The binder covers a mostly helical surface on an IS30 family transposase from Alphaproteobacteria, where small and hydrophobic side chains lie among charged ones. The binder is a 68-residue minibinder that lays two helices across this patch. All structures here are computed, and every verdict on binding comes from assessing those models, with nothing measured.

The target, possibly one domain of the full protein: MARCRRRTRYQRKPRGLFIPASNTIEQRPPEIATRTGFGHWEGDLMMFRRELGQHNLTSLVERQSRYTILARNRHRTSAGVVSGMIEKLQALPAPARQSITFDRGPEFSSYRLLKHKLGIDSCFCKPQAPWQKGTVENTNGRVRRFLSRDTDIAVLSEQTLLDLCERLNETPRKCLGYRTPAEVLTNALDPGLPELRNSDQRSPGSPWVRGYP

The starting binder: MLTGAQRKYKRELKERIEQLREELVVNIEIFSKFIKAGKEESEEGKEVFSKIDRITEEIKILIYKLLQ

Folding the sequences together gives this model.
Amino acid sequence: MARCRRRTRYQRKPRGLFIPASNTIEQRPPEIATRTGFGHWEGDLMMFRRELGQHNLTSLVERQSRYTILARNRHRTSAGVVSGMIEKLQALPAPARQSITFDRGPEFSSYRLLKHKLGIDSCFCKPQAPWQKGTVENTNGRVRRFLSRDTDIAVLSEQTLLDLCERLNETPRKCLGYRTPAEVLTNALDPGLPELRNSDQRSPGSPWVRGYP
Amino acid sequence: MLTGAQRKYKRELKERIEQLREELVVNIEIFSKFIKAGKEESEEGKEVFSKIDRITEEIKILIYKLLQ
């Protein structure tokens, strides 16, 4: 049989198409759009002054709890950025890492590896629609109070970055009824333990907050 | 608490972790090309993915040791 199926998407796929329709924000499950589901994140890349080198920071924020994970990257390449996300996200249980919403930056072009290795669905904002990631933008503002653009993050210890995440995640938030992001995350992960949820509202940080993933 | 031998050990852990991170980036670049070509399930694609799995697991173990 001759190869007469050149009319398929393979024939018509334009170079540079990075986002299939299934990964657009319009196909995002409703619970992500309304912040009612758990395990749905927003991701963004935070840059530092060019003369300090190429090190940069991926901020990941879970939309319901505002729980924050910071991944330091040595490279701005998509492989570099995705490697940092894998290191941090692989420590989470699967229910806590279901999807991530990004802008359409080229630094996220290796997003399929997140699905292949960790089962994480990637959703992408419309071009020039930054309001579709408002949660991570708010968190980036908080991070900048500690890590200004003049900070040389290449020399920060792993522990220093973990301590910053812990500070962010143990700060009560008005939008959470003055619970902390860590409390909300912990309660969401243990839904089959009603006594734990009711009696543990002031618990210490979760196990994955205390240790490097 | 840390002796000179323990400080040397921690420096060696940091160096090894960074070597593995560089290997991870390289293998992710390679595997991403397999995915784009629809060849992630080929023999070669599976071999690269298996290496990614080993590298990420080793990094996790070494970081745990570093933070002790």

Each variant is compared with the parent sequence, the best design up to that point. Swaps always refer to the binder.

## Position 24

What does L24F do, where the binder's first helix rests Leu24 against the target's Ser83?

The swap is predicted to weaken binding sharply, and the parent sequence stays. No reliable bound arrangement emerges, perhaps because a rigid aromatic ring needs more room than leucine does.

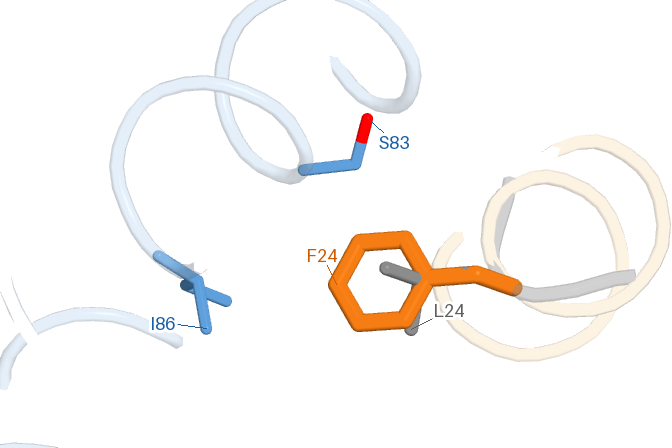
L24F is overlaid on the parent's pose near the target's Ser83 and Ile86, with the old side chain gray, the new one orange and target residues blue. Each close-up shows one of several predicted models, with close polar atoms joined by dashes; the discussion ignores those that don't recur across predictions.

## Position 21

Arg21, on the first helix, lies against the target's Glu87 and forms salt bridges with it and Glu158. How does R21M fare?

Binding is predicted to weaken greatly, so the swap is dropped. The model cannot place the binder with confidence. Methionine is long and flexible but uncharged, which suggests that these glutamates need a positive partner.

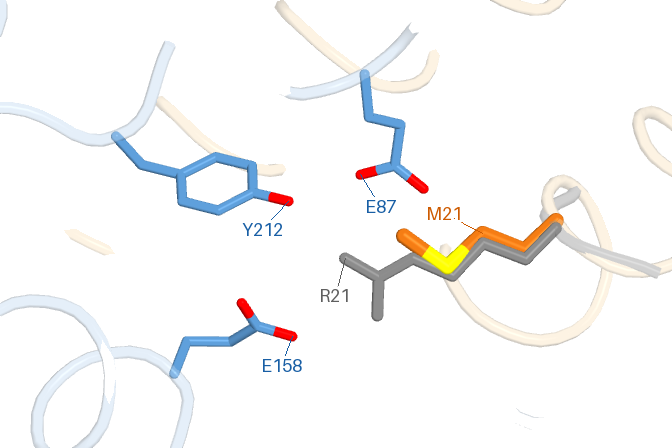
R21M is overlaid on the parent's pose near the target's Glu87, Glu158 and Tyr212.

## Position 35

Further along that helix, Ile35 leans on the target's Arg112. What follows from I35M?

This variant is predicted to weaken binding by a wide margin and is set aside. The binder docks differently, with Met35 against the target's Phe146 and Arg167. Isoleucine's compact, branched shape may help hold the original arrangement.

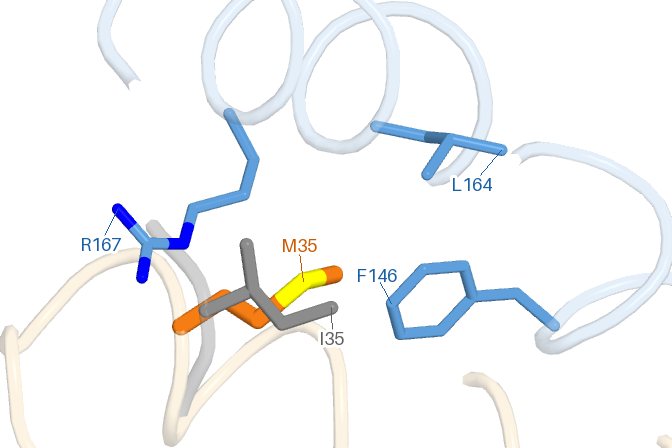
I35M is shown with the two binders overlaid, beside the target's Phe146, Leu164 and Arg167.

## Positions 25 and 28

In the first helix, Val25 touches the target's Ala79 and Gly80, while Ile28 meets Ala79, Ser83 and Leu113. What happens with V25M and I28Y together?

The pair is predicted to weaken binding severely and is not kept. The binder has no dependable placement. Larger side chains could crowd a helix lying so close to small target residues, though neither swap can be singled out.

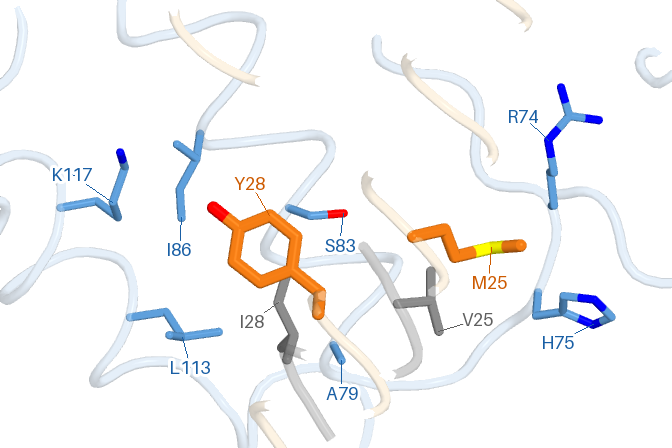
V25M and I28Y are shown with target residues including Ala79, Ser83 and Leu113.

## Position 28

And I28L alone, at that same contact with the target's Ala79, Ser83 and Leu113?

It is predicted to weaken binding greatly, leaving the parent sequence in place. The docking is again uncertain. Leucine matches isoleucine in size but branches one carbon further from the backbone, so shape probably matters here.

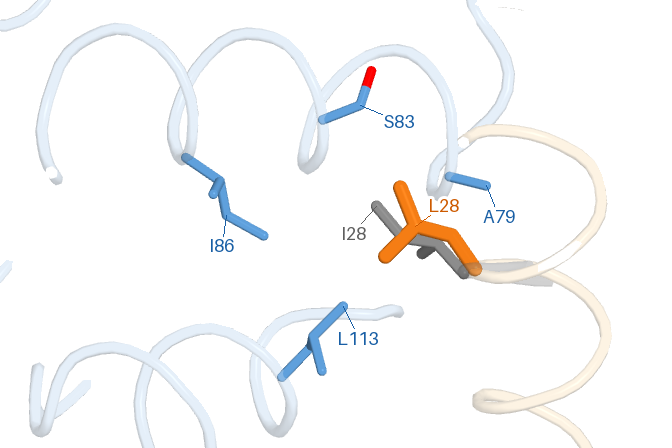
I28L is overlaid on the parent's pose near the target's Ala79, Ser83, Ile86 and Leu113.

## Position 35 again

What if I35R puts arginine where Ile35 meets the target's Arg112?

The variant is predicted to weaken binding steeply and is discarded. It yields no trustworthy complex. Repulsion from Arg112 may contribute, but neutral methionine also fares poorly, so the loss of isoleucine's shape is the likelier shared cause.

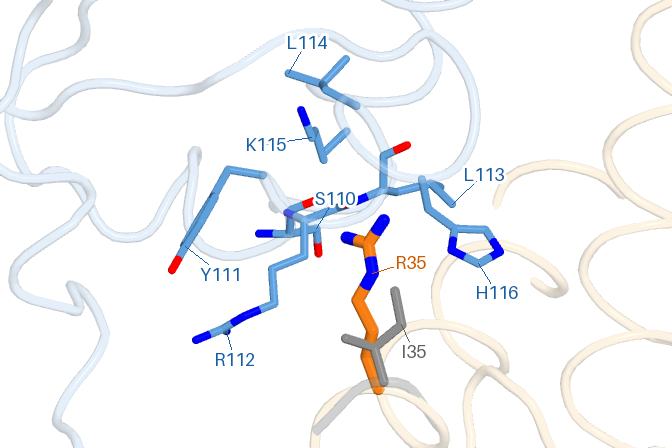
I35R is overlaid on the parent's pose beside the target's Ser110 through His116.

## Positions 24 and 40

Leu24 contacts the target's Ser83, and Glu40, in the loop between the binder's helices, rests on His116. What comes of L24S with E40S?

Together they are predicted to weaken binding markedly, and neither is retained. In a different pose, Ser24 has no consistent partner and Ser40 hydrogen-bonds to the target's Thr160. Serine may leave a gap where leucine sat, although the loop swap could also be responsible.

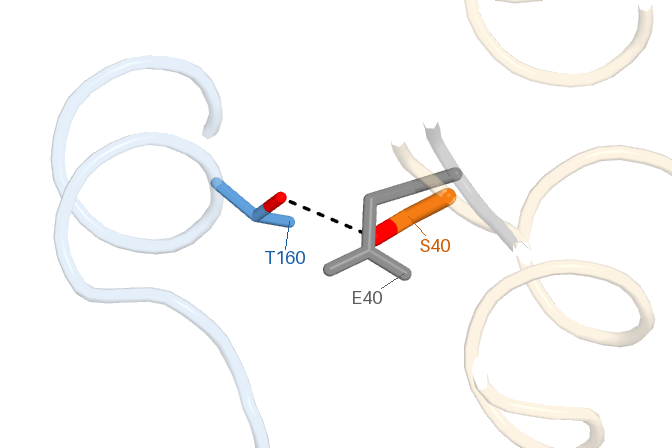
E40S is shown with the two binders overlaid, beside the target's Thr160.

## Positions 25 and 31

Val25 covers the target's Ala79 and Gly80, and Phe31, on the same helix, lies against Leu113 and His116. How do V25S and F31N perform?

Binding is predicted to weaken drastically, so the parent sequence stands. The model finds no convincing pose. Both swaps trade hydrophobic bulk for smaller polar groups, plausibly removing packing at either site.

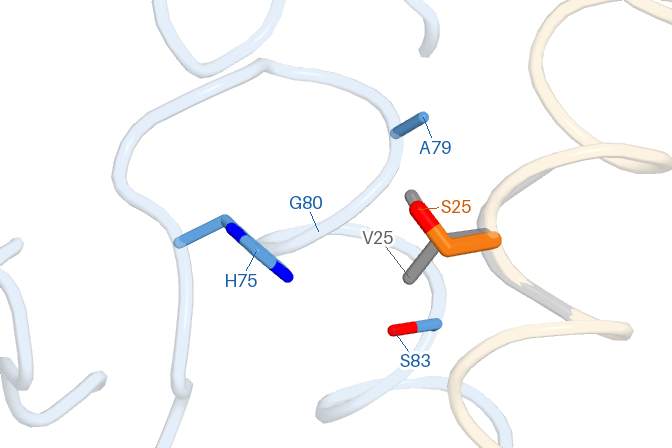
V25S is overlaid on the parent's pose near the target's His75, Ala79, Gly80 and Ser83.

## Positions 22 and 31

On the first helix, Glu22 forms a salt bridge with the target's Arg74, while Phe31 contacts Leu113 and His116. What is the effect of E22N plus F31Y?

The combination is predicted to weaken binding heavily and is dropped. The binder shifts: Asn22 only grazes Arg74, Tyr31 keeps Leu113 but not His116, and the binder's Ser32 loses its hydrogen bond to the target's Ser110. The missing charge, the added hydroxyl or both may be the cause.

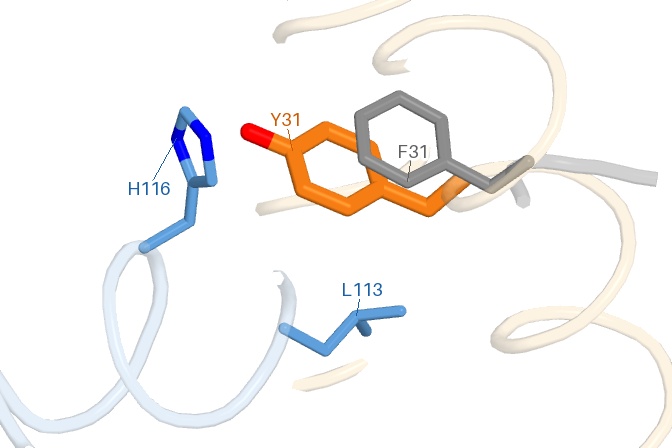
F31Y is shown with the target's Leu113 and His116.

## Positions 21 and 67

Arg21 pairs with the target's Glu87 and Glu158, and Leu67, at the end of the binder's second helix, touches Leu162. Where do R21L and L67K lead?

They are predicted to weaken binding greatly and are left behind. No binding mode is well supported. Losing the arginine's charge could be enough, as R21M suggests, so the effect of Lys67 remains unknown.

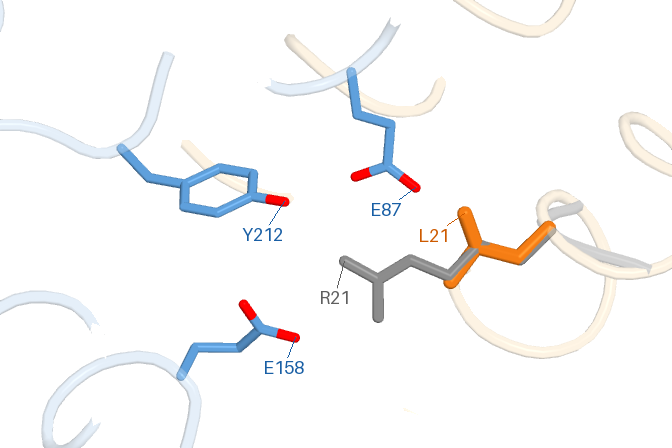
R21L is overlaid on the parent's pose near the target's Glu87, Glu158 and Tyr212.

## Positions 31 and 49

Phe31 and the second helix's Phe49 share the target's Leu113 and His116, with Phe49 also reaching Lys117. What about F31Y with F49Q?

This variant is predicted to weaken binding substantially and is not adopted. Its placement on the target is unresolved. Both swaps add polarity around Leu113, which may prefer a nonpolar cover, but their effects cannot be separated.

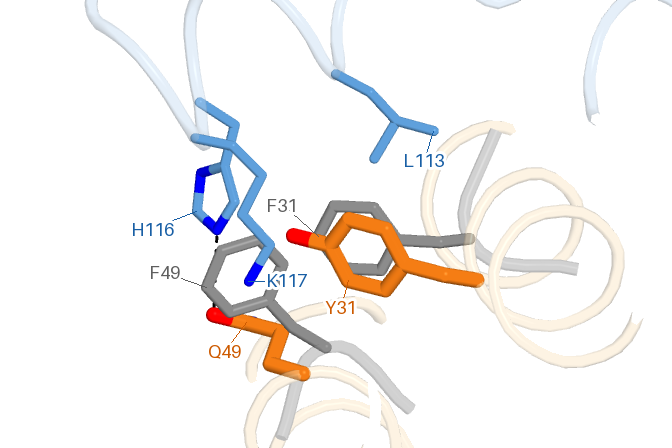
F31Y and F49Q are shown with the target's Leu113, His116 and Lys117.

## Positions 29 and 49

Glu29, on the first helix, touches the target's Ala79, and Phe49 spans Leu113, His116 and Lys117. How does E29L with F49R turn out?

The two are predicted to weaken binding sharply, and the parent sequence remains. No credible pose is found. As with glutamine, arginine removes the ring at 49, and it might also repel Lys117. E29L could contribute too.

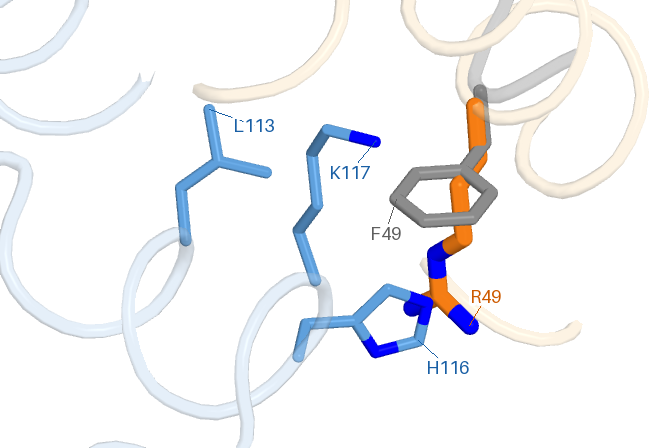
F49R is overlaid on the parent's pose near the target's Leu113, His116 and Lys117.

## Position 31

What does F31T do by itself to the binder's contact with the target's Leu113 and His116?

It is predicted to weaken binding greatly and is discarded. The binder adopts another pose, where Thr31 just brushes the target's Leu164. This lone swap supports the idea that the original site depends on a broad nonpolar ring at 31.

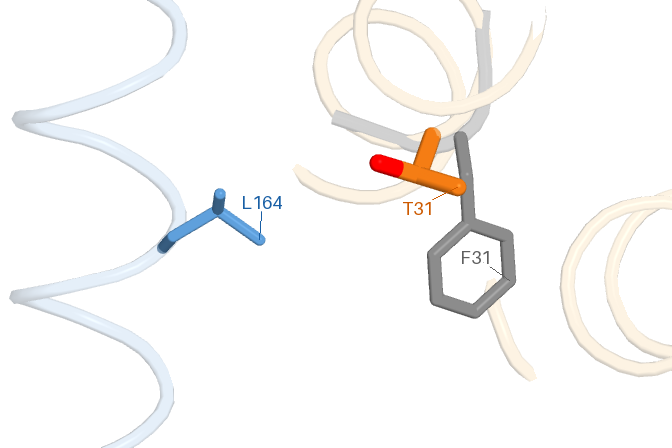
F31T is shown with the two binders overlaid, beside the target's Leu164.

## Position 28 again

Ile28 sits against the target's Ala79, Ser83 and Leu113. How does I28T compare?

The swap is predicted to strengthen binding, and this variant becomes the parent sequence. Thr28 keeps those neighbors and adds Val82. Elsewhere, the binder's Ile35 gains the target's His116 as Phe49 loses it, and Arg21 nears the like-charged Arg72. The binder's Ser32 loses its hydrogen bond to Ser110, and Thr56 its backbone hydrogen bond to Gln90.

These mixed changes do not fully explain the gain. Threonine branches right next to the backbone, as isoleucine does and leucine and tyrosine do not, and its smaller size may ease a tight fit.

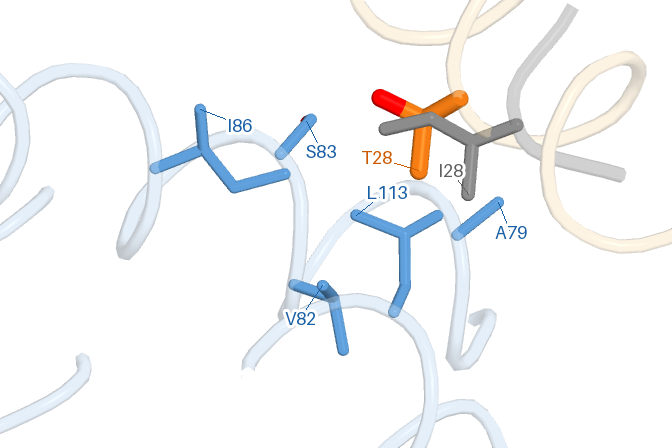
I28T is shown with the target's Ala79, Val82, Ser83, Ile86 and Leu113.

## Positions 25 and 60

Val25 lies on the target's Ala79 and Gly80, whereas Lys60, in the second helix, has no regular target contact. With Thr28 in place, what do V25I and K60P bring?

Binding is predicted to strengthen, and both swaps enter the parent sequence. Ile25 holds the same contacts as valine, and Pro60 lightly touches the target's Gln90. The binder's Thr28 now hydrogen-bonds to Ser83 in place of packing against it, Ser32 regains its bond to Ser110, and Phe49 packs against Leu113, while Ile35 leaves His116.

Isoleucine adds a little bulk while keeping valine's branching, which methionine and serine lack. Proline tends to bend helices and might adjust the fit. Neither swap can take the credit alone.

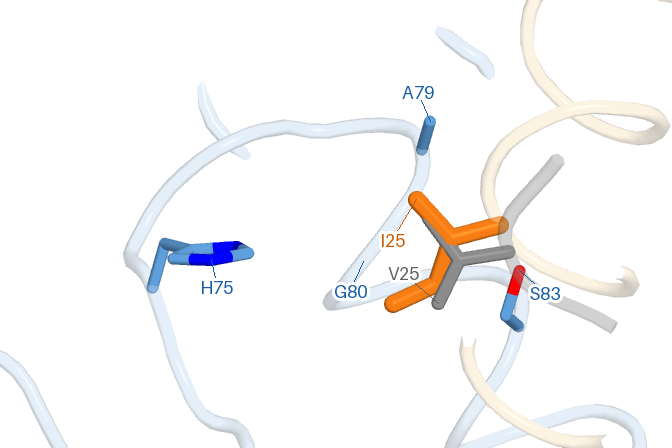
V25I is shown with the target's His75, Ala79, Gly80 and Ser83.

## Positions 53 and 57

On the second helix, Asp53 forms a salt bridge with the target's Lys117, and Glu57 skims Gln90. What results from D53N and E57T?

The pair is predicted to weaken binding greatly, so the parent sequence is unchanged. Asn53 hydrogen-bonds to Lys117 and Thr57 still skims Gln90, but the binder's Phe49 loses Leu113 and Leu67 loses Leu162. A neutral amide probably holds lysine less firmly than aspartate does, though E57T may share the blame.

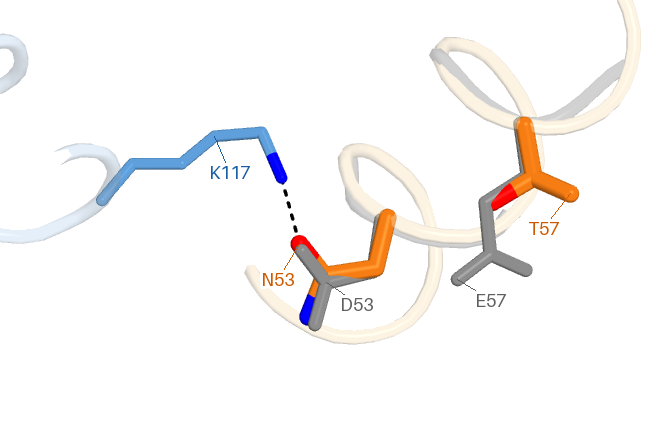
D53N and E57T are shown with the target's Lys117.

## What the target wants

The best design carries V25I, I28T and K60P. It has a confidently modelled interface and is predicted to strengthen binding relative to the start.

Its sequence: MLTGAQRKYKRELKERIEQLREELIVNTEIFSKFIKAGKEESEEGKEVFSKIDRITEEIPILIYKLLQ

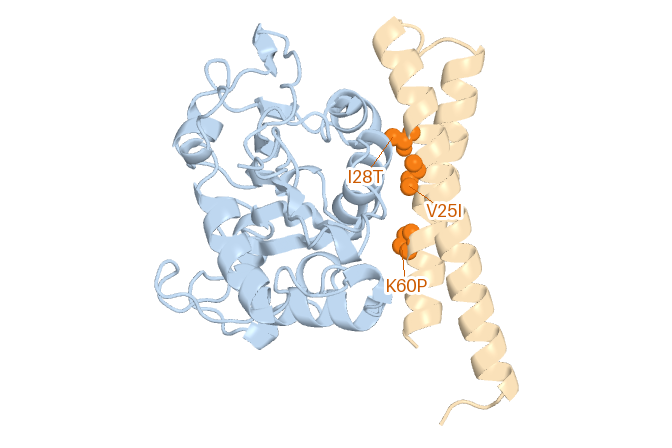
The whole final complex shows the target in pale blue, the binder in pale orange and the side chains that differ from the start as orange spheres.

The predictions favor compact side chains, branched next to the backbone, facing the target's Ala79, Gly80 and Ser83: threonine at binder position 28 and isoleucine at 25, the latter tried only alongside Pro60. They favor keeping Leu24 against Ser83, Ile35 against Arg112, and the nonpolar rings of Phe31 and Phe49 over Leu113 and His116.

Around this core, they favor complementary charges: the binder's Arg21 with the target's Glu87 and Glu158, Glu22 with Arg74, and Asp53 with Lys117. The evidence is most direct for positions 21, 24, 28, 31 and 35, each of which was swapped alone.

The models argue against an aromatic ring at 24, leucine at 28, long flexible side chains at 35, polar replacements for Phe31 or Phe49, and neutralizing the salt bridges.